An isoleucine stands in the middle of the site studied here, a greasy side chain on a helix with polar and charged neighbours on either side. It belongs to the target, a bacterial carrier domain-containing protein, and the binder is a nanobody. All structures and binding effects below are model predictions, and experiments might show something different.

Target sequence: MDDIYSNLLIIFSKVLKDENIELLPETTADDINGWDSLTNIRILVTIESEFNIKFNADEVSELKNIGELVENIKNKLN

Starting nanobody: QVQLVESGGGLVQVGGSLRLSCVVSGSISSFYVMGWYRQAPGKRREMVADITSGGLTLYAGSVKGRFTISRDNAKKTSYLQMNNVKPEDTGVYYCRLRSLGSYWGQGTQVTVSS

Predicted starting complex, target first:
């Protein structure tokens, strides 16, 4: 189990106000109710704060799923 | 080895307060999540509160406004402050750690009496 996934689950649950979220590497925005352009911004800002990292628009616009998001976070923590 | 030790459980009167503690020992990651779960007799174990290493908290609706989760990262300790307790808060309270793996404490009994 990956601690980044555990943190993301809490972040998504809090921002989207949904305690029934399941995050798998293949999970996409279409799989999660309430994940739209506005909540996406809130999620990313919360991730930046929780991990003390910064995203740029180019790299996040290319992410297809949660697994790619997790790998991006891992790379920034190196 | 990772070990979790809960303490602070016991008997508390309706409307009263109780503070639970959970101390973690062993090797853990930098971004570990601590949480509290509970199980009443005949019911499933349910989430009560979670807290990230950065301090972000999530609460079950049934305890929001009454319980507060906190943590002391230097001591690898999580606390659950239970205020204005109700009979339905009775159960075994388990500390949960999500780090390199998922771990549970042994549980501590909380009994709310009138």
């Amino acid at each position: 189990m990956d601690d980044i996934y555990s943190n993301l689950l809490i972040i998504f649950s809090k921002v989207l106000k949904d305690e029934n979220i399941e995050l798998l590497p293949e999970t996409t925005a279409d799989d999660i109710n309430g994940w739209d352009s506005l909540t996406n911004i809130r999620i990313l800002v919360t991730i930046e704060s929780e991990f003390n990292i910064k995203f740029n628009a180019d790299e996040v616009s290319e992410l297809k799923n949660i697994g790619e998001l997790v790998e991006n976070i891992k790379n920034k923590l190196n | 080895q990772v070990q979790l030790v809960e303490s602070g459980g016991g008997l508390v009167q309706v409307g009263g307060s109780l503070r639970l503690s959970c101390v973690v020992s062993g090797s853990i990651s930098s971004f570990y999540v601590m949480g509290w779960y509970r199980q009443a007799p005949g019911k499933r174990r349910e989430m009560v509160a979670d807290i990230t290493s950065g301090g972000l908290t999530l609460y079950a609706g049934s305890v929001k406004g009454r319980f507060t989760i906190s943590r002391d990262n230097a001591k690898k300790t999580s606390y659950l402050q239970m205020n204005n307790v109700k009979p339905e808060d009775t159960g075994v309270y388990y500390c949960r750690l999500r780090s390199l793996g998922s771990y549970w404490g042994q549980g501590t009994q909380v009994t709310v009496s009138s």

Residues are numbered sequentially along each chain, with no antibody numbering scheme. That isoleucine is target Ile10, and at the start it touches Val33 of the binder's CDR1 loop and Asp50, Thr52 and Leu56 of CDR2. In CDR3, binder Arg98 rests against target Ser6. Each round makes replacements in the best design so far, called the reference, and compares the result with it.

## Round 1: positions 33 and 100

Is the V33P/L100G version a better binder than the reference?

Prediction: No, it is a poorer binder.

In CDR1, Pro33 covers target Ser6, Asn7 and Ile10, just as valine does. In CDR3, Leu100 only grazes target Met1, whereas Gly100 makes a backbone hydrogen bond to target Asp3. Binder Gly54 gains a backbone bond to target Glu50, but binder Leu56 leaves Ile10. These mixed changes do not clearly explain the decline, and the starting design remains the reference.

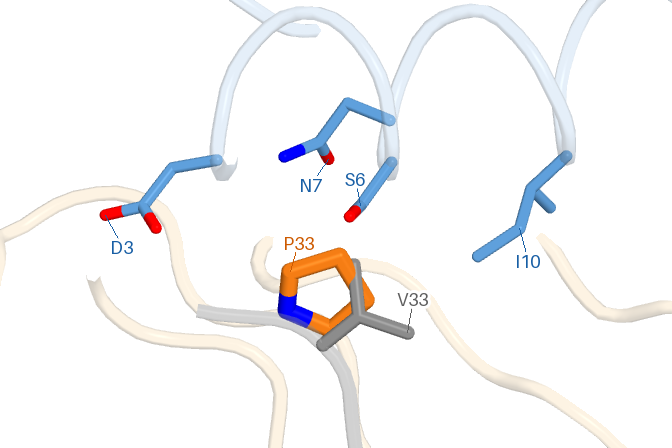
V33P beside target Asp3, Ser6, Asn7 and Ile10, with the old side chain gray, the new one orange and target residues blue. The close-ups each come from a single predicted structure, whose polar contacts are dashed; the discussion ignores those that don't recur across predictions.

## Round 2: positions 31 and 33

Is the interaction with the target likely to be reinforced by F31S/V33P?

Prediction: Yes, likely reinforced.

In CDR1, Phe31 lies against target Phe51 and Leu77. Ser31 gives up that hydrophobic contact to touch and hydrogen-bond with target Asp3, keeping the backbone bond to target Asn7. Pro33 retains valine's partners. Binder Tyr32 now meets target Asp2 and Asp3, and binder Thr52 settles against target Glu50. Binder Ser29 loses its bond to Asp3, while binder Leu56 and Leu58 leave target Ile10 and Ser13, respectively.

A small hydroxyl plausibly suits this acidic end of the helix, and proline may steady the loop, though their contributions cannot be separated. This design becomes the reference.

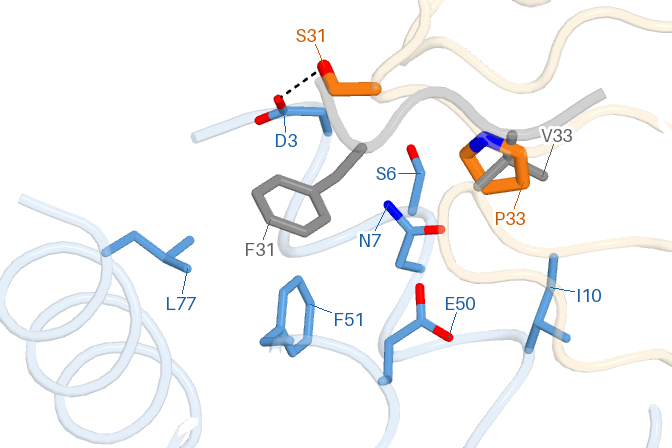
F31S/V33P with target Asp3, Ser6, Asn7, Ile10, Phe51 and Leu77.

## Round 3: positions 31 and 98

S31L/R98F: keep or toss, binding-wise?

Prediction: Toss; binding worsens.

Leucine has no hydroxyl, and Leu31 merely brushes target Asp3 and Asn7, where serine bonds to both. In CDR3, Phe98 preserves arginine's backbone bond to target Ser6 and its contact with target Ile10. Binder Ser30 picks up Asp3, but binder Ser53 loses a hydrogen bond to target Glu50. The missing polar bonds are a plausible cause.

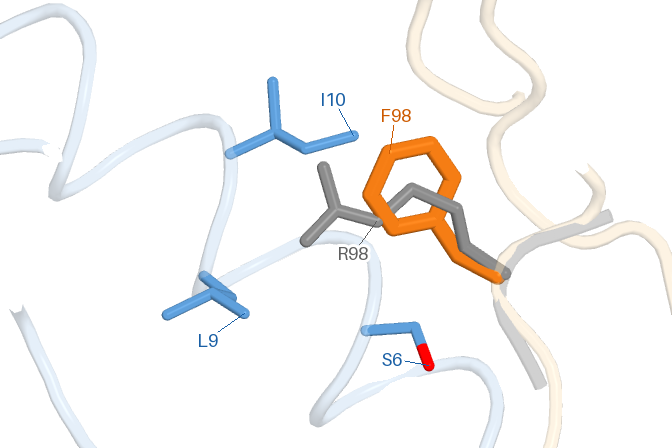
R98F near target Ser6, Leu9 and Ile10.

## Round 4: positions 51 and 56

True or false: I51T/L56R makes the nanobody a weaker binder of the target.

Prediction: True, it becomes much weaker.

In the reference's CDR2, Ile51 hardly reaches target Ile10, while Leu56 nestles among target Ile11, Lys14 and Thr46. The variant has no reliable bound structure, so its contacts are unknown. Arginine would bring positive charge close to Lys14, and threonine might unsettle the loop's own packing.

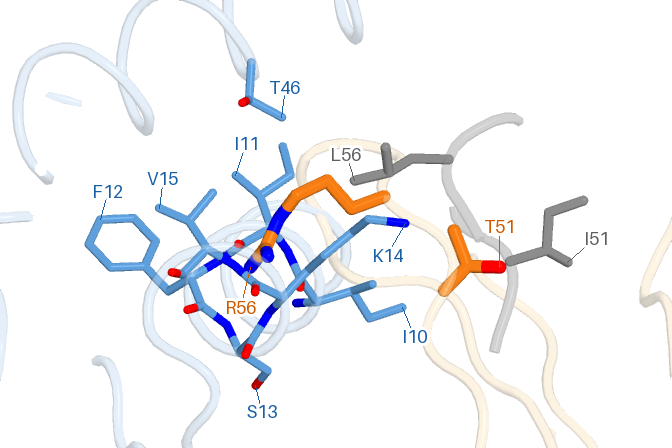
I51T/L56R laid onto the reference's pose, with target Ile10, Ile11, Lys14 and Thr46.

## Round 5: positions 56 and 98

Does the L56V/R98H version bind better than the reference?

Prediction: Yes, it is the better binder.

Val56 reaches target Ile11, Lys14 and Thr46 with a shorter hydrophobic side chain than leucine. His98 keeps the backbone bond to target Ser6 but gives up arginine's contact with target Ile10. Binder Thr52 gains contact with target Asn7, and binder Leu58 regains target Ser13. The smaller side chains may together let CDR2 sit more snugly. Both replacements enter the reference.

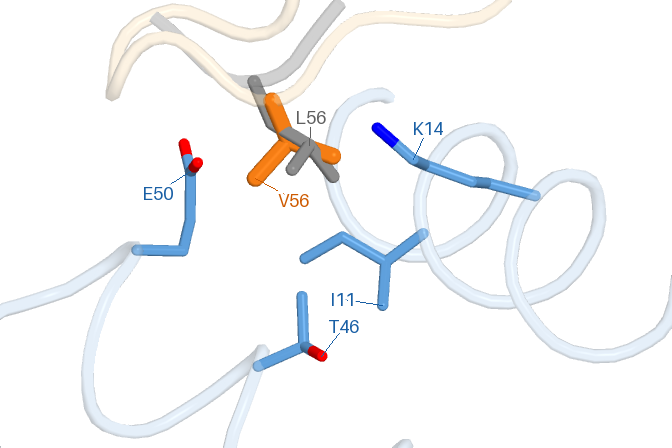
L56V among target Ile11, Lys14, Thr46 and Glu50.

## Round 6: positions 52 and 100

Is T52I/L100M likely to reinforce the interaction?

Prediction: No, it is likely to be severely undermined.

Thr52 in CDR2 does double duty, fitting against target Asn7, Ile10 and Glu50 while hydrogen-bonding to Glu50. Isoleucine is branched too, but lacks the hydroxyl. Leu100 bonds to target Asp2 through its backbone, which methionine could in principle also do. The variant cannot be placed with confidence, so suspicion falls on position 52 by inference alone.

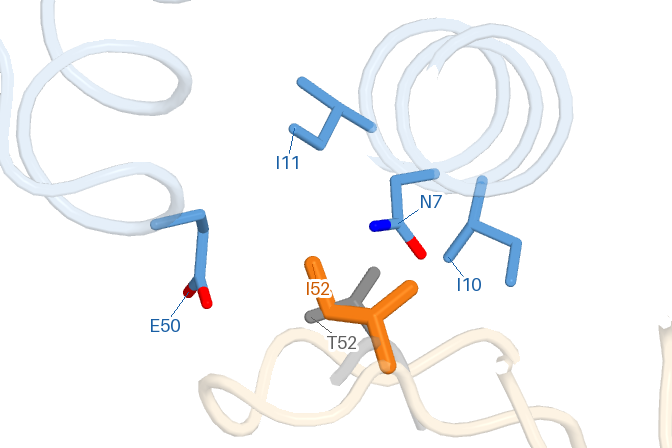
T52I with target Asn7, Ile10, Ile11 and Glu50.

## Round 7: positions 33 and 56

P33I/V56T: keep or toss, as far as binding goes?

Prediction: Toss; binding worsens sharply.

No dependable complex emerges. Isoleucine replaces the compact proline ring that covers target Ser6, Asn7 and Ile10. Threonine keeps valine's shape but puts a hydroxyl into the largely nonpolar contact with target Ile11, Lys14 and Thr46. Either change could disturb the fit.

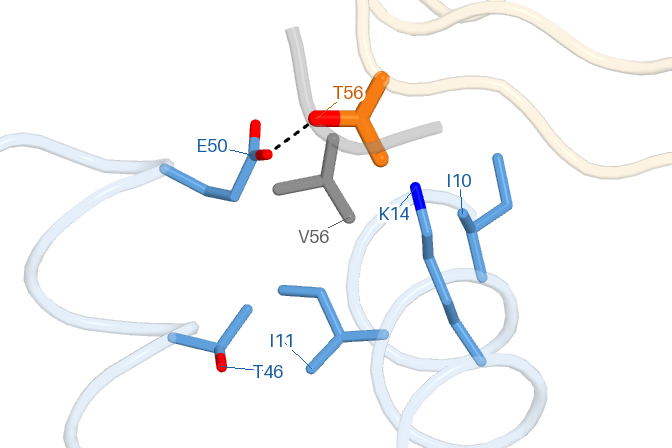
V56T with target Ile10, Ile11, Lys14, Thr46 and Glu50.

## Round 8: positions 58 and 100

True or false: L58M/L100G weakens binding to the target.

Prediction: False, the nanobody becomes a stronger binder.

The contacts are unchanged and do not explain the gain. Met58 in CDR2 lies against target Ser13 and Lys14, as leucine does, and Gly100 keeps the backbone bond to target Asp2. Flexible methionine may follow the lysine's carbon chain more closely, and a backbone bond needs no side chain. Both replacements are carried forward. L100G also appears in round 1, so its value may depend on its company.

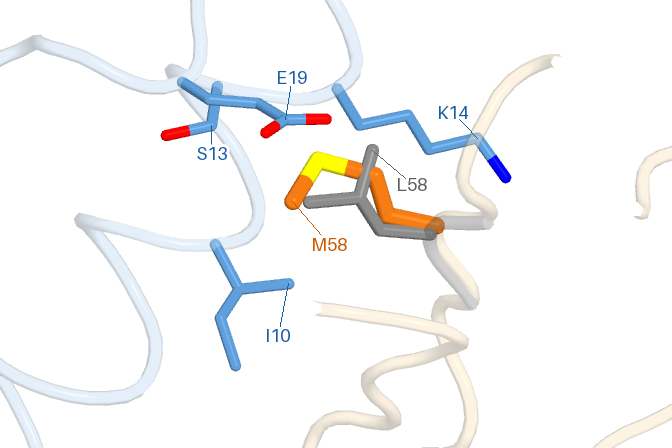
L58M near target Ile10, Ser13, Lys14 and Glu19.

## Round 9: positions 31 and 33

Is the S31N/P33I version a better binder than the reference?

Prediction: No, it is a far poorer one.

Asparagine can donate hydrogen bonds, but its longer reach may not reproduce Ser31's bond to target Asp3. Isoleucine again removes the ring over target Ser6, Asn7 and Ile10. The variant's placement is too uncertain to show which contact gives way.

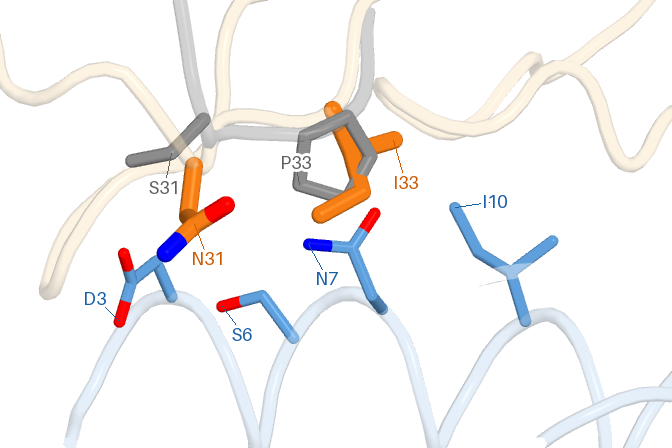
S31N/P33I laid onto the reference's pose, with target Asp3, Ser6, Asn7 and Ile10.

## Round 10: positions 33 and 53

Is the interaction likely to be reinforced by P33N/S53Y?

Prediction: No, likely undermined, and badly.

Ser53 in CDR2 hydrogen-bonds to target Asn7 and Glu50, and its backbone also bonds to Asn7. Tyrosine holds its hydroxyl much farther out, probably beyond those partners, while Asn33 would set a polar amide against target Ile10. No trustworthy binding arrangement is found.

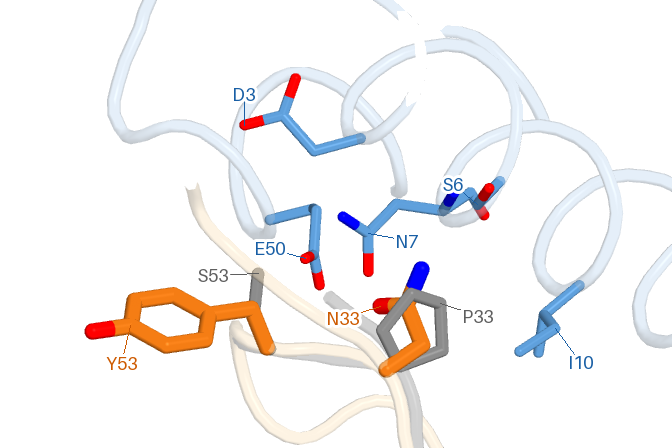
P33N/S53Y laid onto the reference's pose, with target Asp3, Ser6, Asn7, Ile10 and Glu50.

## Round 11: positions 52 and 58

T52V/M58D: for binding, keep or toss?

Prediction: Toss; binding falls steeply.

Valine is nearly threonine's shape but cannot make its side-chain bond to target Glu50. Aspartate might seem a natural partner for target Lys14, yet it is short and sacrifices methionine's nonpolar surface against Ser13 and Lys14. The complex is left unresolved, and either replacement could be responsible.

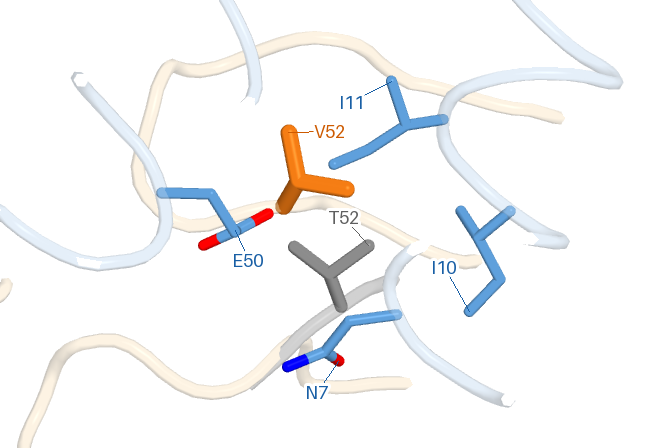
T52V with target Asn7, Ile10, Ile11 and Glu50.

## Round 12: positions 33 and 52

True or false: P33Q/T52W makes the nanobody a weaker binder.

Prediction: True, and by a wide margin.

Pro33 and Thr52 both rest on target Asn7 and Ile10. A long glutamine and a bulky tryptophan would probably crowd that shared surface, besides removing the hydroxyl that bonds to target Glu50. The variant finds no convincing position on the target.

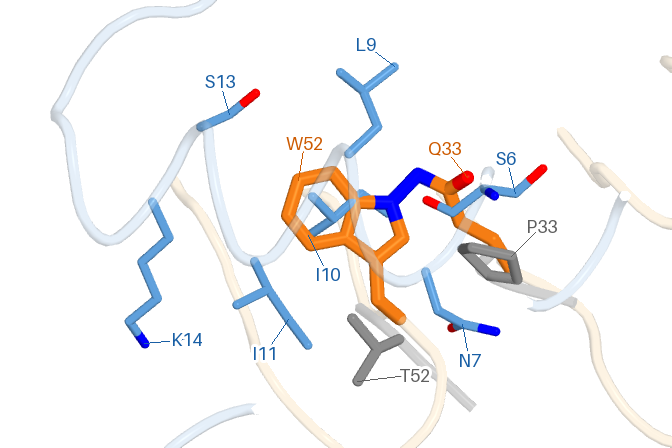
P33Q/T52W laid onto the reference's pose, with target Ser6, Asn7, Ile10 and Ile11.

## Round 13: positions 33 and 56

Does the P33I/V56R version bind better than the reference?

Prediction: No, it binds far more poorly.

In the current reference, Val56 touches target Lys14 and Thr46. Arginine would again put a long, positive side chain beside that lysine, while isoleucine displaces proline from target Ser6, Asn7 and Ile10. With no credible bound structure, charge repulsion and crowding remain conjectures.

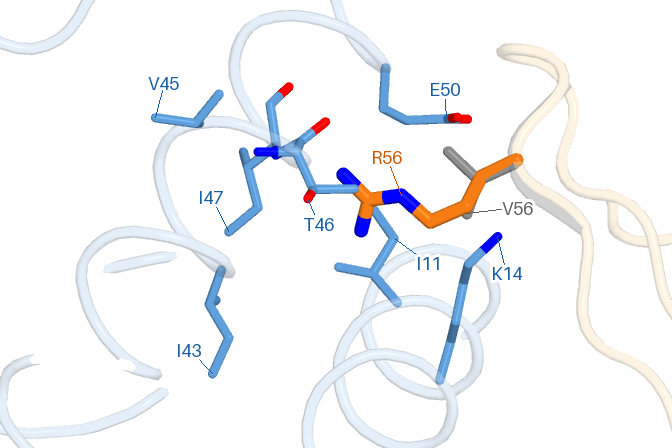
V56R laid onto the reference's pose, with target Ile11, Lys14, Thr46 and Glu50.

## Round 14: positions 33 and 51

Is P33S/I51L likely to reinforce the interaction?

Prediction: No, it is likely to be greatly undermined.

Serine is small, so bulk at position 33 cannot be the whole story. It lacks proline's rigidity and offers less nonpolar surface to target Ile10. Ile51 only skims Ile10, so leucine there might act through the shape of CDR2. The way this variant binds is left in doubt.

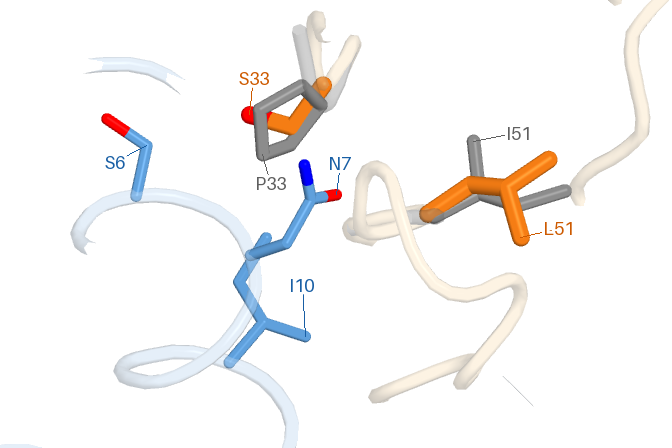
P33S/I51L laid onto the reference's pose, with target Ser6, Asn7 and Ile10.

## Round 15: positions 31 and 100

S31W/G100Y: keep or toss, binding-wise?

Prediction: Toss; binding worsens greatly.

Trp31 still touches target Asp3 and keeps the backbone bond to target Asn7, but serine's hydrogen bond to Asp3 is gone. Tyr100 retains the backbone bond to target Asp2 and adds contact with it. Large rings may be poor company for these aspartates, although the contacts hardly account for so large a drop.

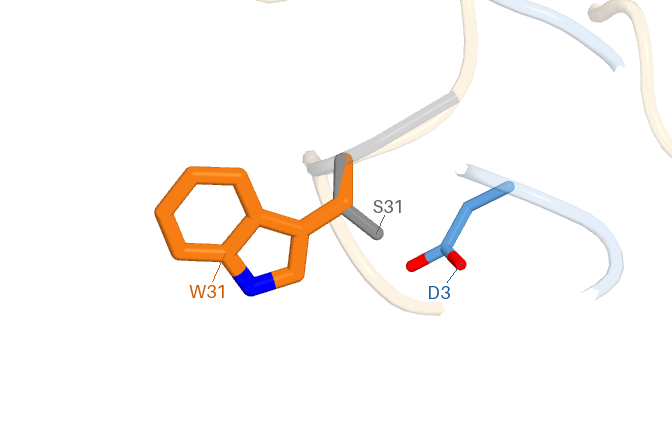
S31W beside target Asp3.

## Round 16: positions 33 and 99

True or false: P33I/S99G weakens binding to the target.

Prediction: True, it becomes far weaker.

Ser99 in CDR3 has only a glancing contact with target Asp2, so glycine removes little at the interface, though it may loosen the loop. The loss of proline over target Ser6, Asn7 and Ile10 is the likelier cause, given the earlier P33I variants. Like them, this one has no dependable placement.

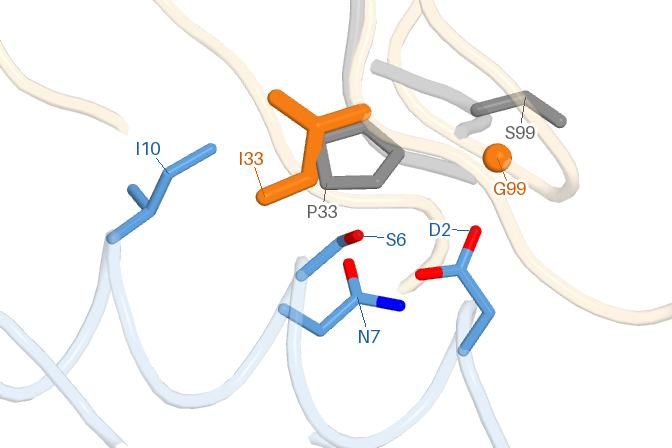
P33I/S99G laid onto the reference's pose, with target Asp2, Ser6, Asn7 and Ile10.

## Round 17: positions 31 and 33

Is the S31E/P33V version a better binder than the reference?

Prediction: No, it is a much poorer binder.

Glutamate would face target Asp3 with a like charge where serine offers a hydrogen bond. Valine covers target Ser6, Asn7 and Ile10 in the starting design, so it can fit there in at least one setting. Repulsion is therefore a reasonable guess, but no reliable complex is available to support it.

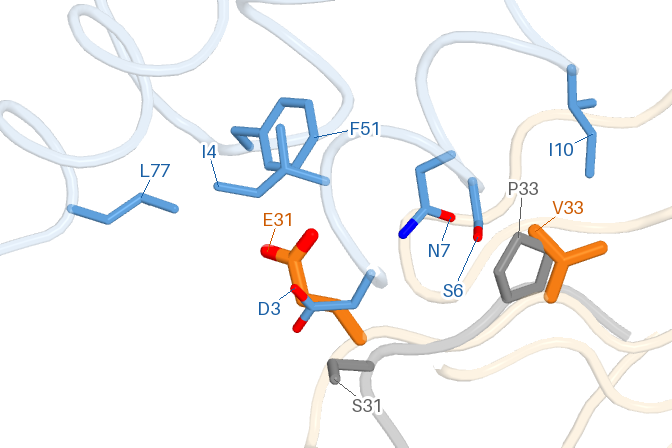
S31E/P33V laid onto the reference's pose, with target Asp3, Ser6, Asn7 and Ile10.

## Round 18: positions 33 and 51

Is the interaction likely to be reinforced by P33L/I51Y?

Prediction: No, likely undermined to a large degree.

Leucine is hydrophobic but projects farther than proline toward target Ser6, Asn7 and Ile10. Tyrosine adds a ring at a position that scarcely meets Ile10, and might distort CDR2. The variant settles into no clear arrangement with the target.

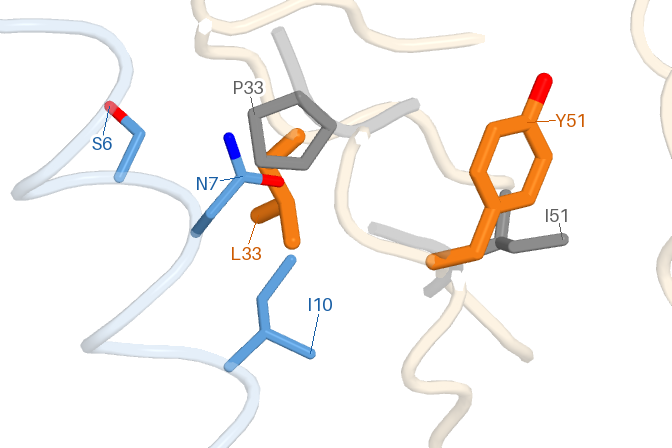
P33L/I51Y laid onto the reference's pose, with target Ser6, Asn7 and Ile10.

## Round 19: positions 52 and 99

T52M/S99I: keep or toss, as far as binding goes?

Prediction: Toss; binding drops sharply.

Methionine cannot replace threonine's hydroxyl bond to target Glu50, and isoleucine puts a greasy group near target Asp2, which Ser99 just grazes. The bound structure is again uncertain. Every replacement tried at position 52 removes the hydroxyl and accompanies a large predicted loss, which suggests that this group matters.

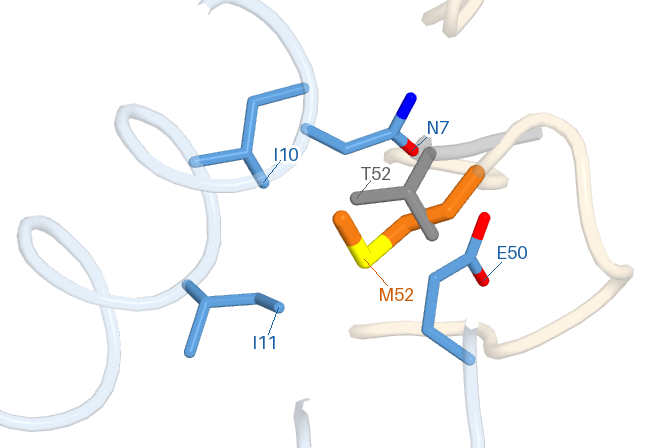
T52M with target Asn7, Ile10, Ile11 and Glu50.

## What the target wants

The best design is the reference from round 8, carrying F31S/V33P/L56V/L58M/R98H/L100G. Its modelled interface is confident, and it is predicted to bind far better than the starting nanobody.

Final nanobody: QVQLVESGGGLVQVGGSLRLSCVVSGSISSSYPMGWYRQAPGKRREMVADITSGGVTMYAGSVKGRFTISRDNAKKTSYLQMNNVKPEDTGVYYCRLHSGGSYWGQGTQVTVSS

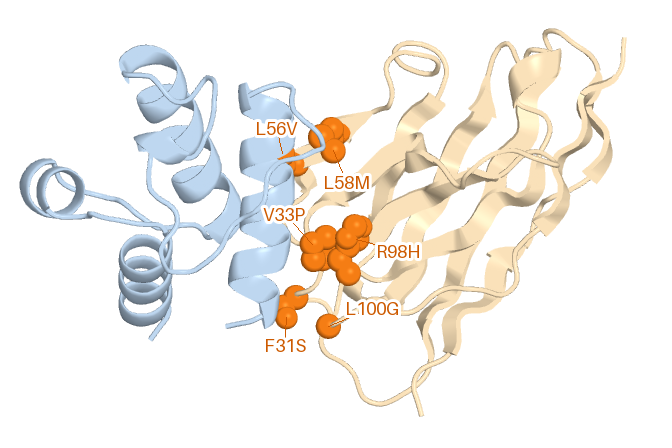
The whole final complex, with the target pale blue, the binder pale orange and side chains that differ from the start as orange spheres.

Because replacements come in pairs, the preferences at single positions are inferences. At the centre, the predictions favor compact side chains around target Ile10, with binder Pro33 covering it together with Ser6 and Asn7, and binder Asp50 and Thr52 alongside. They also favor short hydroxyl side chains: binder Ser31 for target Asp3, Thr52 for target Glu50, and Ser53 for target Asn7 and Glu50.

Around target Lys14, they favor moderate hydrophobic side chains, binder Val56 and Met58. Backbone bonds complete the interface, running from binder Gly54, Thr57, His98 and Gly100 to target Glu50, Lys14, Ser6 and Asp2, respectively, while binder Tyr32 rests on Asp2 and Asp3.

The predictions discourage giving up Pro33 or the hydroxyl at 52, putting bulk at 31 or 53, and disturbing Ile51. They also weigh against negative charge facing target Asp3, and against charged side chains in place of the hydrophobic ones beside target Lys14.